Nanobody changes against a Listeriaceae minor capsid protein

An arginine stands out on this target's binding face: it offered a positive charge beside a mostly hydrophobic patch, and the starting nanobody already answered it with a glutamate. The target was the minor capsid protein from Listeriaceae, possibly one domain of it.

Target sequence: MSLRESFFDAIDAHLNASITMFSELRLSDLDIENQDIIFRFTPSPPGQRYFDRSRLKDFSFQIIVQHESRLTAMNTIEDITESLELSNGELVPDDGSFSLVGCEIYTEPTEIGKTDKNLFMWSAMFQAELSKN
Starting nanobody sequence: EVQLVESGGGLVQAGGFLRLSCELRGSLSSDSGVAWFRQAPGKEREFVAGMEGITVYAEFVKGRFTISRDNAKSTVYLQMSSLKPEDTAIYFCARSPKGESPYFAPFIKYWGRGTQVTVSS

Co-folded model of the target and the binder:
């Protein structure tokens, strides 16, 4: 299991334990026809510092929520964002592959617009730092 | 070297239509994200429409604009109809790298120079 997969699994487990969501969190590109909650890894933004640290790993990722109800999309991404402000050790992978240093909001929840299937789309972006074990 | 070349802007009366085109010159993955942004005088650039797996429109569009892409021609279009004076702005073509959102300006790596759209009453 890759470190990226272990990280996603830990995020998924944490969210399911801490909040209620209208669908499963999916590690995927968007499904344009359905209400959905998507996790996807993103590259670091331009100008992001990355220092050589043999055991430290930075992951940037995006959460996208789309739903036919604007209020549901908004409330869901806000609940996710609040749940993912995590400090050292607050995210624990089942396989013990890493220790969380922290996870913080990079971009606050924002309504992007509506899809051509009339779903409201909201996005938030995060940065996490891990220590590999 | 990547360039984005916009065309199709101009002066149009309210209720009219325009088709903006953006040609990609240079080498860039065909699965990269594409978008249109606009900037009115004294305002910040704002998202208009974008696509990467799905198509998303800003709420003010309200069905009046359609983004599309022709990969064979390496061209992105914005079909604009029912134009209003409020749509007056410089329109920018934008591309994001694969895996980055084209819906958010900080992740745009490539900007065109823009094309002026002016809608008179």

Numbering runs sequentially along each chain, so it is not a standard antibody scheme. The arginine is the target's Arg40, paired with the binder's Glu52 in CDR2. A second salt bridge joined the binder's Glu59 to the target's Arg70. Between them, Ile54 and Val56 of CDR2 and Tyr103, Phe104 and Phe107 of CDR3 covered target residues such as Leu30, Ile112, Met121 and Met125. No affinity was measured for any of these designs: structures and outcomes alike are computed. Each mutant was built from the parent sequence, meaning the best design at that point, and its changes were kept only if it ranked better.

The first mutant carried F104H, in CDR3, and was predicted to be strongly beneficial. Phe104 had lain against the target's Thr107 and Met125. His104 kept the Met125 contact and formed a hydrogen bond with the target's Ser123. A plausible reason is that histidine can serve a polar neighbor where phenylalanine cannot. His104 joined the parent sequence.

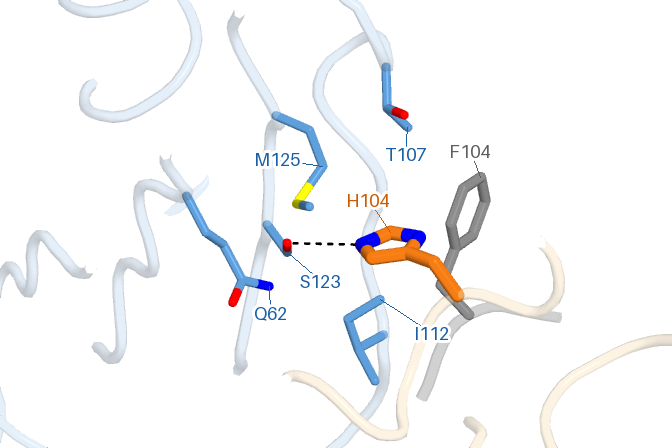
Close-up of F104H, with the old side chain gray, the new one orange, and the target's Gln62, Thr107, Ile112, Ser123 and Met125 blue. The close-ups each come from a single predicted structure, whose polar contacts are dashed; some don't hold up in repeat predictions, and the text doesn't count them.

The next mutant combined G53S and I54E in CDR2 with P102Q and F107Y in CDR3, and was expected to reduce affinity greatly. In the parent sequence, Ile54 touched the target's Leu30, Asp31 and Met121, while Phe107 covered Tyr106 and Met125. The mutant could not be placed reliably, so its new contacts are unknown. Glutamate near the target's Asp31 may have been repelled, but the four changes cannot be separated.

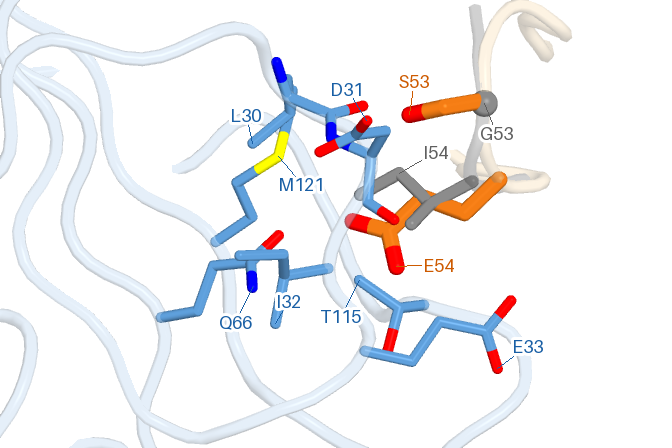
Close-up of G53S and I54E laid onto the earlier design's pose, with the target's Leu30, Asp31, Ile32, Glu33, Gln66, Thr115 and Met121.

V56I, in CDR2, was a much poorer predicted binder. Val56 sat against the target's Ile112, Gly113 and Met121, and the model found no dependable position for the isoleucine mutant. Both side chains are hydrophobic, so the extra bulk of isoleucine is the likelier problem.

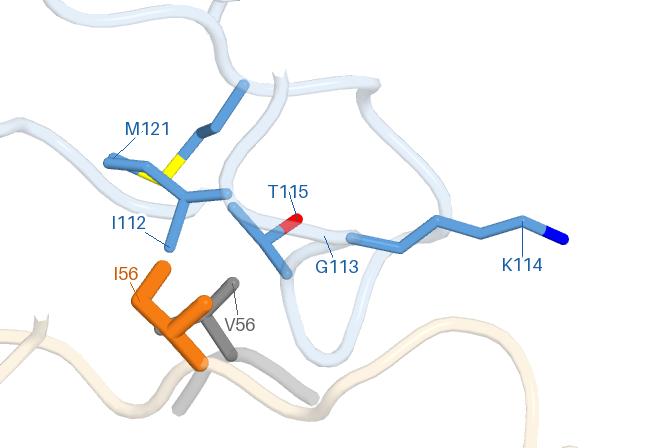
Close-up of V56I, with the target's Ile112, Gly113, Lys114, Thr115 and Met121.

F107L, in CDR3, was predicted to stabilize the complex. Leu107 rested on the same target residues as Phe107 had, Tyr106 and Met125, while the backbone hydrogen bond between the binder's Thr55 and the target's Asp116 disappeared. These contacts do not explain the gain. Leu107 entered the parent sequence.

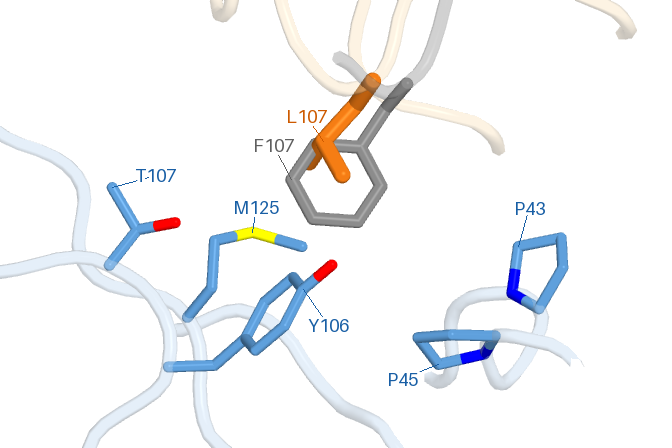
Close-up of F107L, with the target's Pro43, Pro45, Tyr106, Thr107 and Met125.

With I54L, in CDR2, there was a predicted loss. Ile54 had reached the target's Leu30, Asp31, Ile32 and Glu33; Leu54 kept the last two, gained Thr115 and lost the others. Since the two side chains are equally greasy, their different branching may be what mattered.

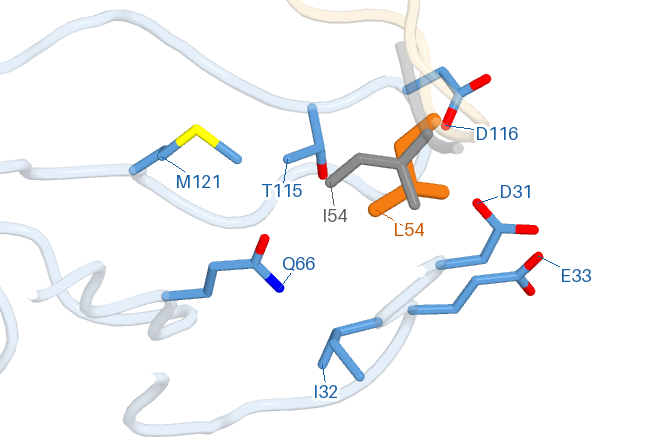
Close-up of I54L, with the target's Asp31, Ile32, Glu33, Gln66, Thr115, Asp116 and Met121.

H104F put the original phenylalanine back in CDR3, and was predicted to be deleterious. Phe104 spread over the target's Gln62, Ile64, Ile112, Met121, Ser123 and Met125, a wider footprint than the histidine's. What it gave up was the hydrogen bond with Ser123, along with contact to Thr107. The lost polar bond probably outweighed the added hydrophobic contact.

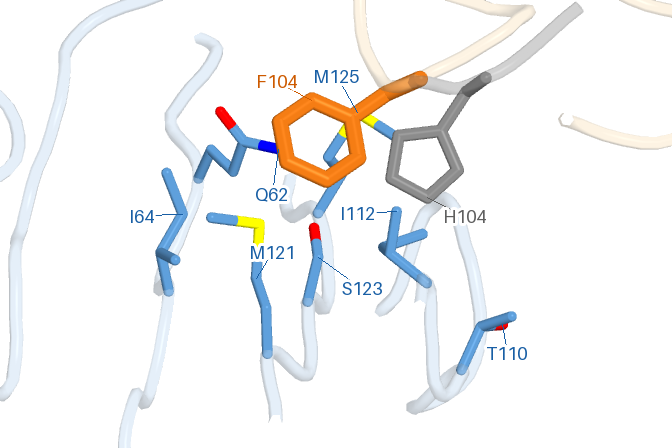
Close-up of H104F, with the target's Gln62, Ile64, Thr110, Ile112, Met121, Ser123 and Met125.

E52L, in CDR2, was expected to reduce affinity by a wide margin. Glu52 had bridged to the target's Arg40 and also lain along Leu30. The leucine mutant gave no trustworthy pose. Leucine has no charge to offer the arginine, which is a likely cause.

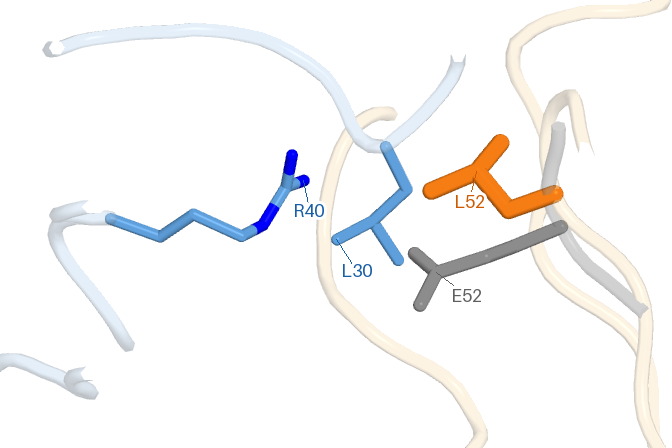
Close-up of E52L, with the target's Leu30 and Arg40.

I54D, also in CDR2, was predicted to destabilize the complex severely. Ile54 touched the target's Leu30, Asp31, Ile32 and Glu33, and no reliable pose emerged for the aspartate. A negative charge beside two acidic target residues would be expected to repel them.

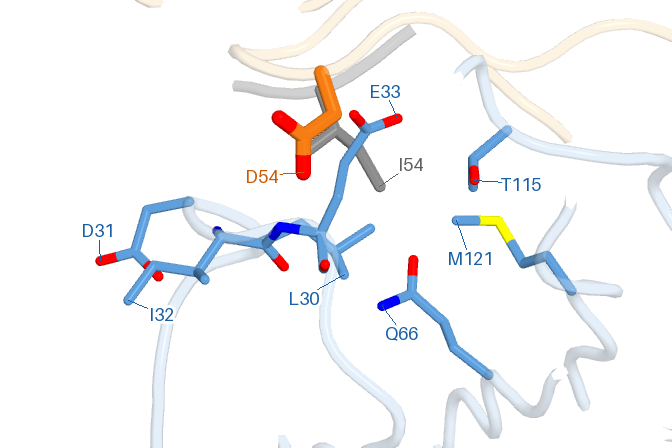
Close-up of I54D laid onto the earlier design's pose, with the target's Leu30, Asp31, Ile32, Glu33, Gln66, Thr115 and Met121.

S30D, in CDR1, was a poorer predicted binder. Neither Ser30 nor Asp30 made a steady contact with the target, so any effect had to be indirect. Elsewhere, the binder's Ser101 lost its hydrogen bond with the target's Gln62, and Tyr103 lost its contact with Leu30. Why a change at position 30 should do this is not clear from the contacts.

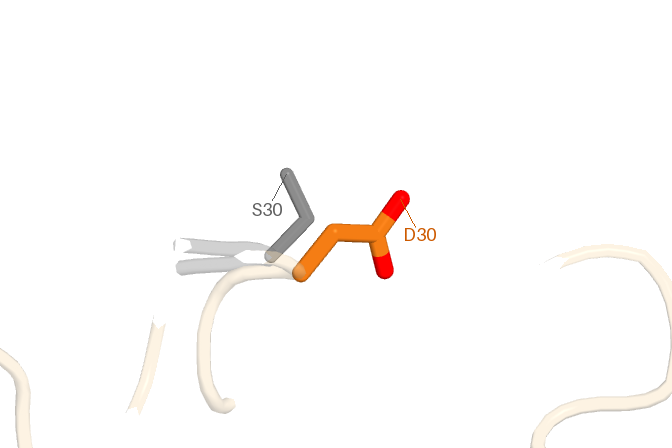
Close-up of S30D, where no target residue is close enough to be drawn.

Another mutant joined I54Q and T55R in CDR2 to E100R and P102G in CDR3, and was predicted to be highly deleterious. Before the changes, Ile54 lay against the target's Leu30 to Glu33, Thr55 against Asp116 and Glu100 against Pro43. No dependable pose followed. Polar glutamine is a doubtful substitute for isoleucine in that patch, though the blame cannot be assigned to any one change.

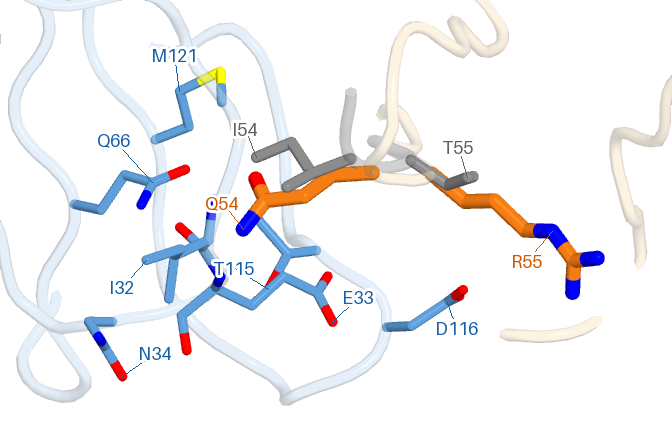
Close-up of I54Q and T55R laid onto the earlier design's pose, with the target's Ile32, Glu33, Asn34, Gln66, Thr115, Asp116 and Met121.

Y57D, in CDR2, brought a large predicted loss. Tyr57 was tied to the target's Lys114 through a hydrogen bond between the two backbones, and the aspartate mutant had no reliable pose. Because the listed bond did not involve the side chain, the contacts do not explain why changing it cost so much.

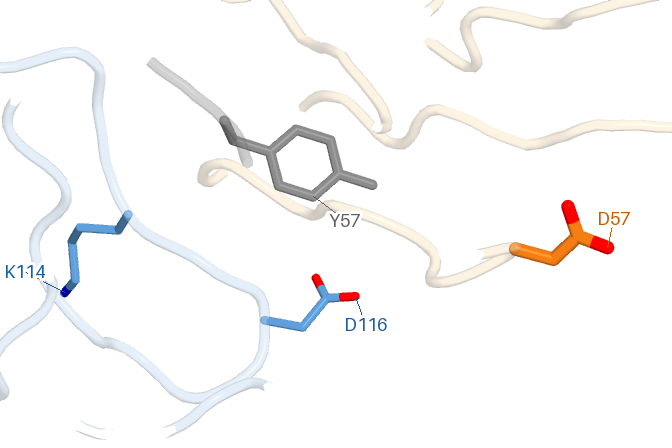
Close-up of Y57D laid onto the earlier design's pose, with the target's Lys114 and Asp116.

S101N, in CDR3, was a far poorer predicted binder. Ser101 had made a hydrogen bond with the target's Gln62; Asn101 still leaned on Gln62 but without that bond. Asparagine is polar too, so its larger size may have spoiled the fit.

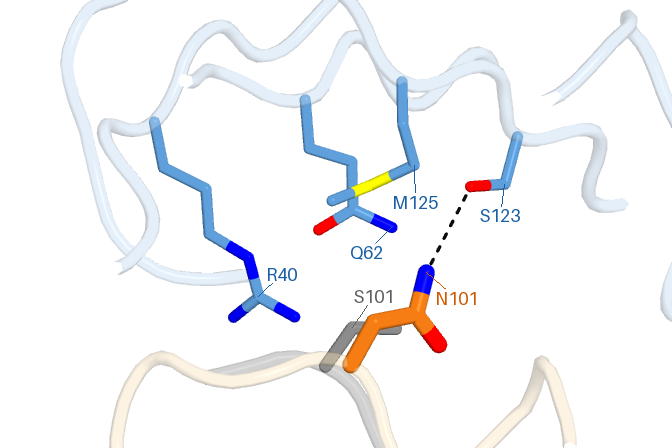
Close-up of S101N, with the target's Arg40, Gln62, Ser123 and Met125.

E52D, in CDR2, was expected to reduce affinity greatly. Asp52 kept the salt bridge with the target's Arg40 but lost the contact with Leu30 that Glu52 had made. Charge alone was evidently not enough in the model, and the shorter side chain is the likely reason.

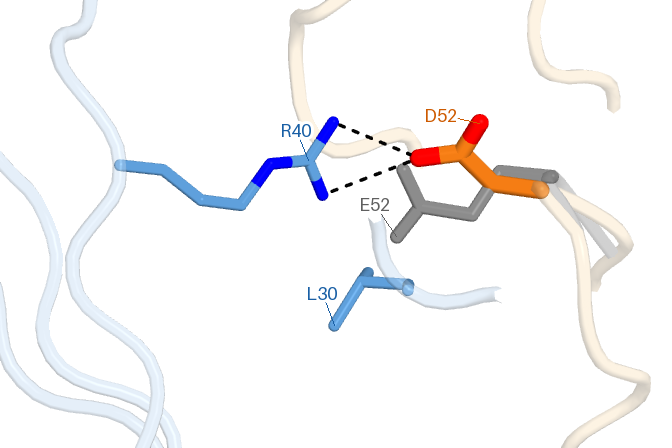
Close-up of E52D, with the target's Leu30 and Arg40.

G53S, in CDR2, was predicted to be deleterious. Gly53 had only grazed the target's Leu30, whereas the side chain of Ser53 formed a hydrogen bond with Leu30's backbone. Meanwhile the neighboring Glu52 lost its contact with Leu30, and Ile54 lost Asp31 and Glu33. The added side chain may have displaced its neighbors.

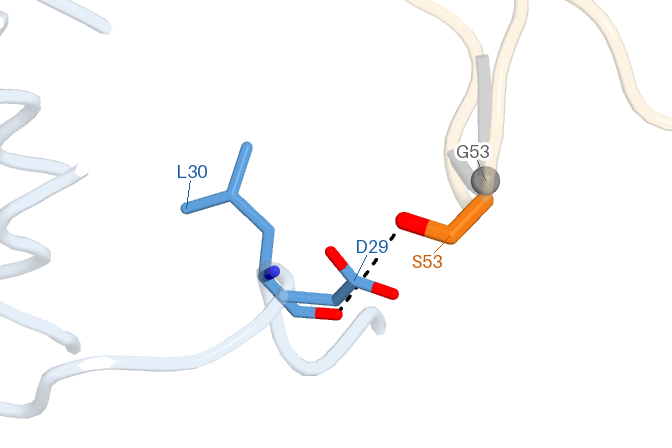
Close-up of G53S, with the target's Asp29 and Leu30.

K98R, at the start of CDR3, was predicted to destabilize the complex strongly. Lys98 had made only slight contact with the target's Asp29, and Arg98 formed a full salt bridge with it. Ile54 lost its contact with Glu33, but that seems too little to account for so large a drop, and the result stays unexplained.

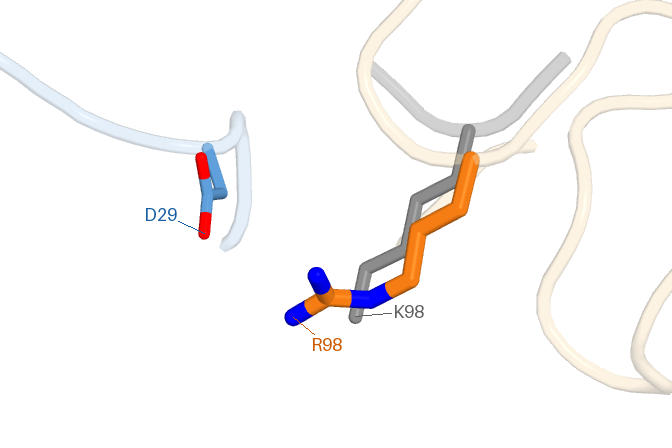
Close-up of K98R, with the target's Asp29.

A further mutant held E59D in CDR2 and G99L, S101G and Y103R in CDR3, and was a far poorer predicted binder. It put at risk the Glu59 bridge to the target's Arg70, the Ser101 bond with Gln62 and the contacts of Tyr103 with Leu30, Ile112 and Met121. Its pose was unreliable. A charged arginine suits those hydrophobic neighbors badly, but any of the four could have contributed.

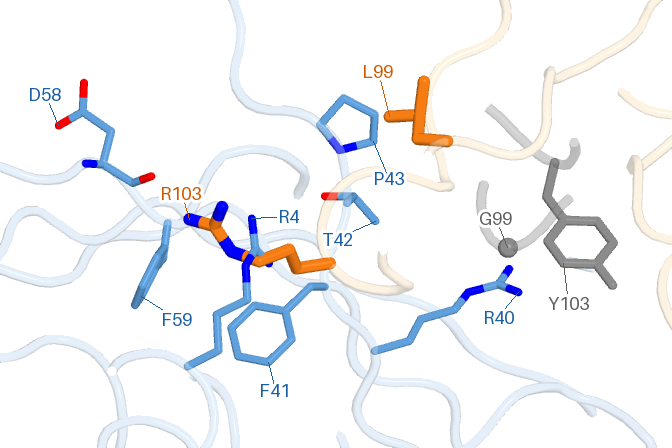
Close-up of G99L and Y103R laid onto the earlier design's pose, with the target's Arg4, Arg40, Phe41, Thr42, Pro43, Asp58 and Phe59.

A58L in CDR2 was then combined with P97E, S101T and L107F in CDR3, and the mutant was expected to enhance affinity. Thr101 kept the hydrogen bond with the target's Gln62 and also reached Met125, perhaps through its extra methyl group. Phe107 covered Tyr106 and Met125, just as Leu107 had. Leu58 made only light contact, and Glu97 made none that was steady. Elsewhere, the binder's Lys62 gained a hydrogen bond with the target's Asn118. The gain belongs to the set, and all four changes entered the parent sequence.

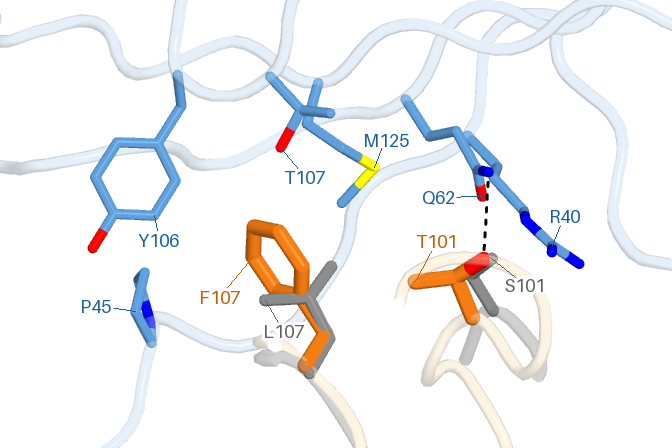
Close-up of S101T and L107F, with the target's Arg40, Pro45, Gln62, Tyr106, Thr107 and Met125.

V56F, Y57S and L58I in CDR2, together with F107P in CDR3, made a mutant that was predicted to be severely deleterious. Val56 had nestled among the target's Ile112, Gly113, Lys114 and Met121, and Phe107 had covered Tyr106 and Met125. No trustworthy pose was found. Phenylalanine is much bulkier than valine, which may have hurt, but the changes were not tested apart.

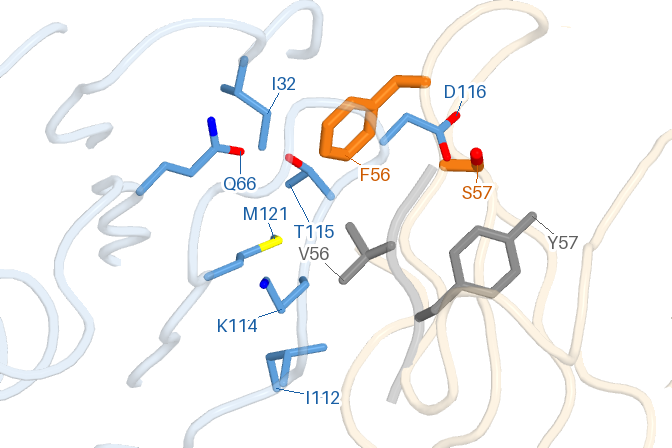
Close-up of V56F and Y57S laid onto the earlier design's pose, with the target's Ile32, Gln66, Ile112, Lys114, Thr115, Asp116 and Met121.

The best design overall was therefore the parent sequence that held His104, Leu58, Glu97 and Thr101, with Phe107 back as at the start. It was a far better predicted binder than the starting nanobody.

Final nanobody sequence: EVQLVESGGGLVQAGGFLRLSCELRGSLSSDSGVAWFRQAPGKEREFVAGMEGITVYLEFVKGRFTISRDNAKSTVYLQMSSLKPEDTAIYFCARSEKGETPYHAPFIKYWGRGTQVTVSS

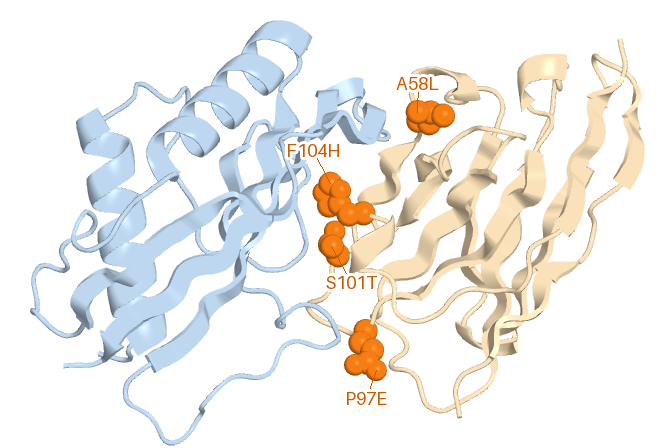
The whole final complex, with the target pale blue, the binder pale orange, and the side chains that differ from the start shown as orange spheres.

For this target, the predictions favored a binder that meets Arg40 with a glutamate at position 52, where both the charge and the length seemed to count: leucine and aspartate each fared far worse. Position 54 favored isoleucine against Leu30, Ile32 and the residues around them. Leucine lost ground there and aspartate lost far more, while glutamate and glutamine appeared only in failed combinations. Position 56 favored the compact valine, since even isoleucine was costly.

In CDR3, position 104 favored histidine, which could bond with Ser123 while resting on Met125; phenylalanine ranked lower in both comparisons. Position 101 favored a small side chain with a hydroxyl group, serine or threonine, facing Gln62. Position 107 accepted leucine or phenylalanine over Tyr106 and Met125. Tyrosine and proline there came only in failed groups, so their own effects are unknown.

Some positions favored being left alone: Tyr57, Gly53, Lys98 and Ser30 each lost ground when changed singly. Glu59, facing Arg70, and Tyr103, among hydrophobic residues, look worth keeping, although they were changed only together. The separate worth of Leu58 and Glu97 is also unresolved. Finally, a new contact was no guarantee of a better prediction: the added hydrogen bond of G53S and the added salt bridge of K98R both came with losses.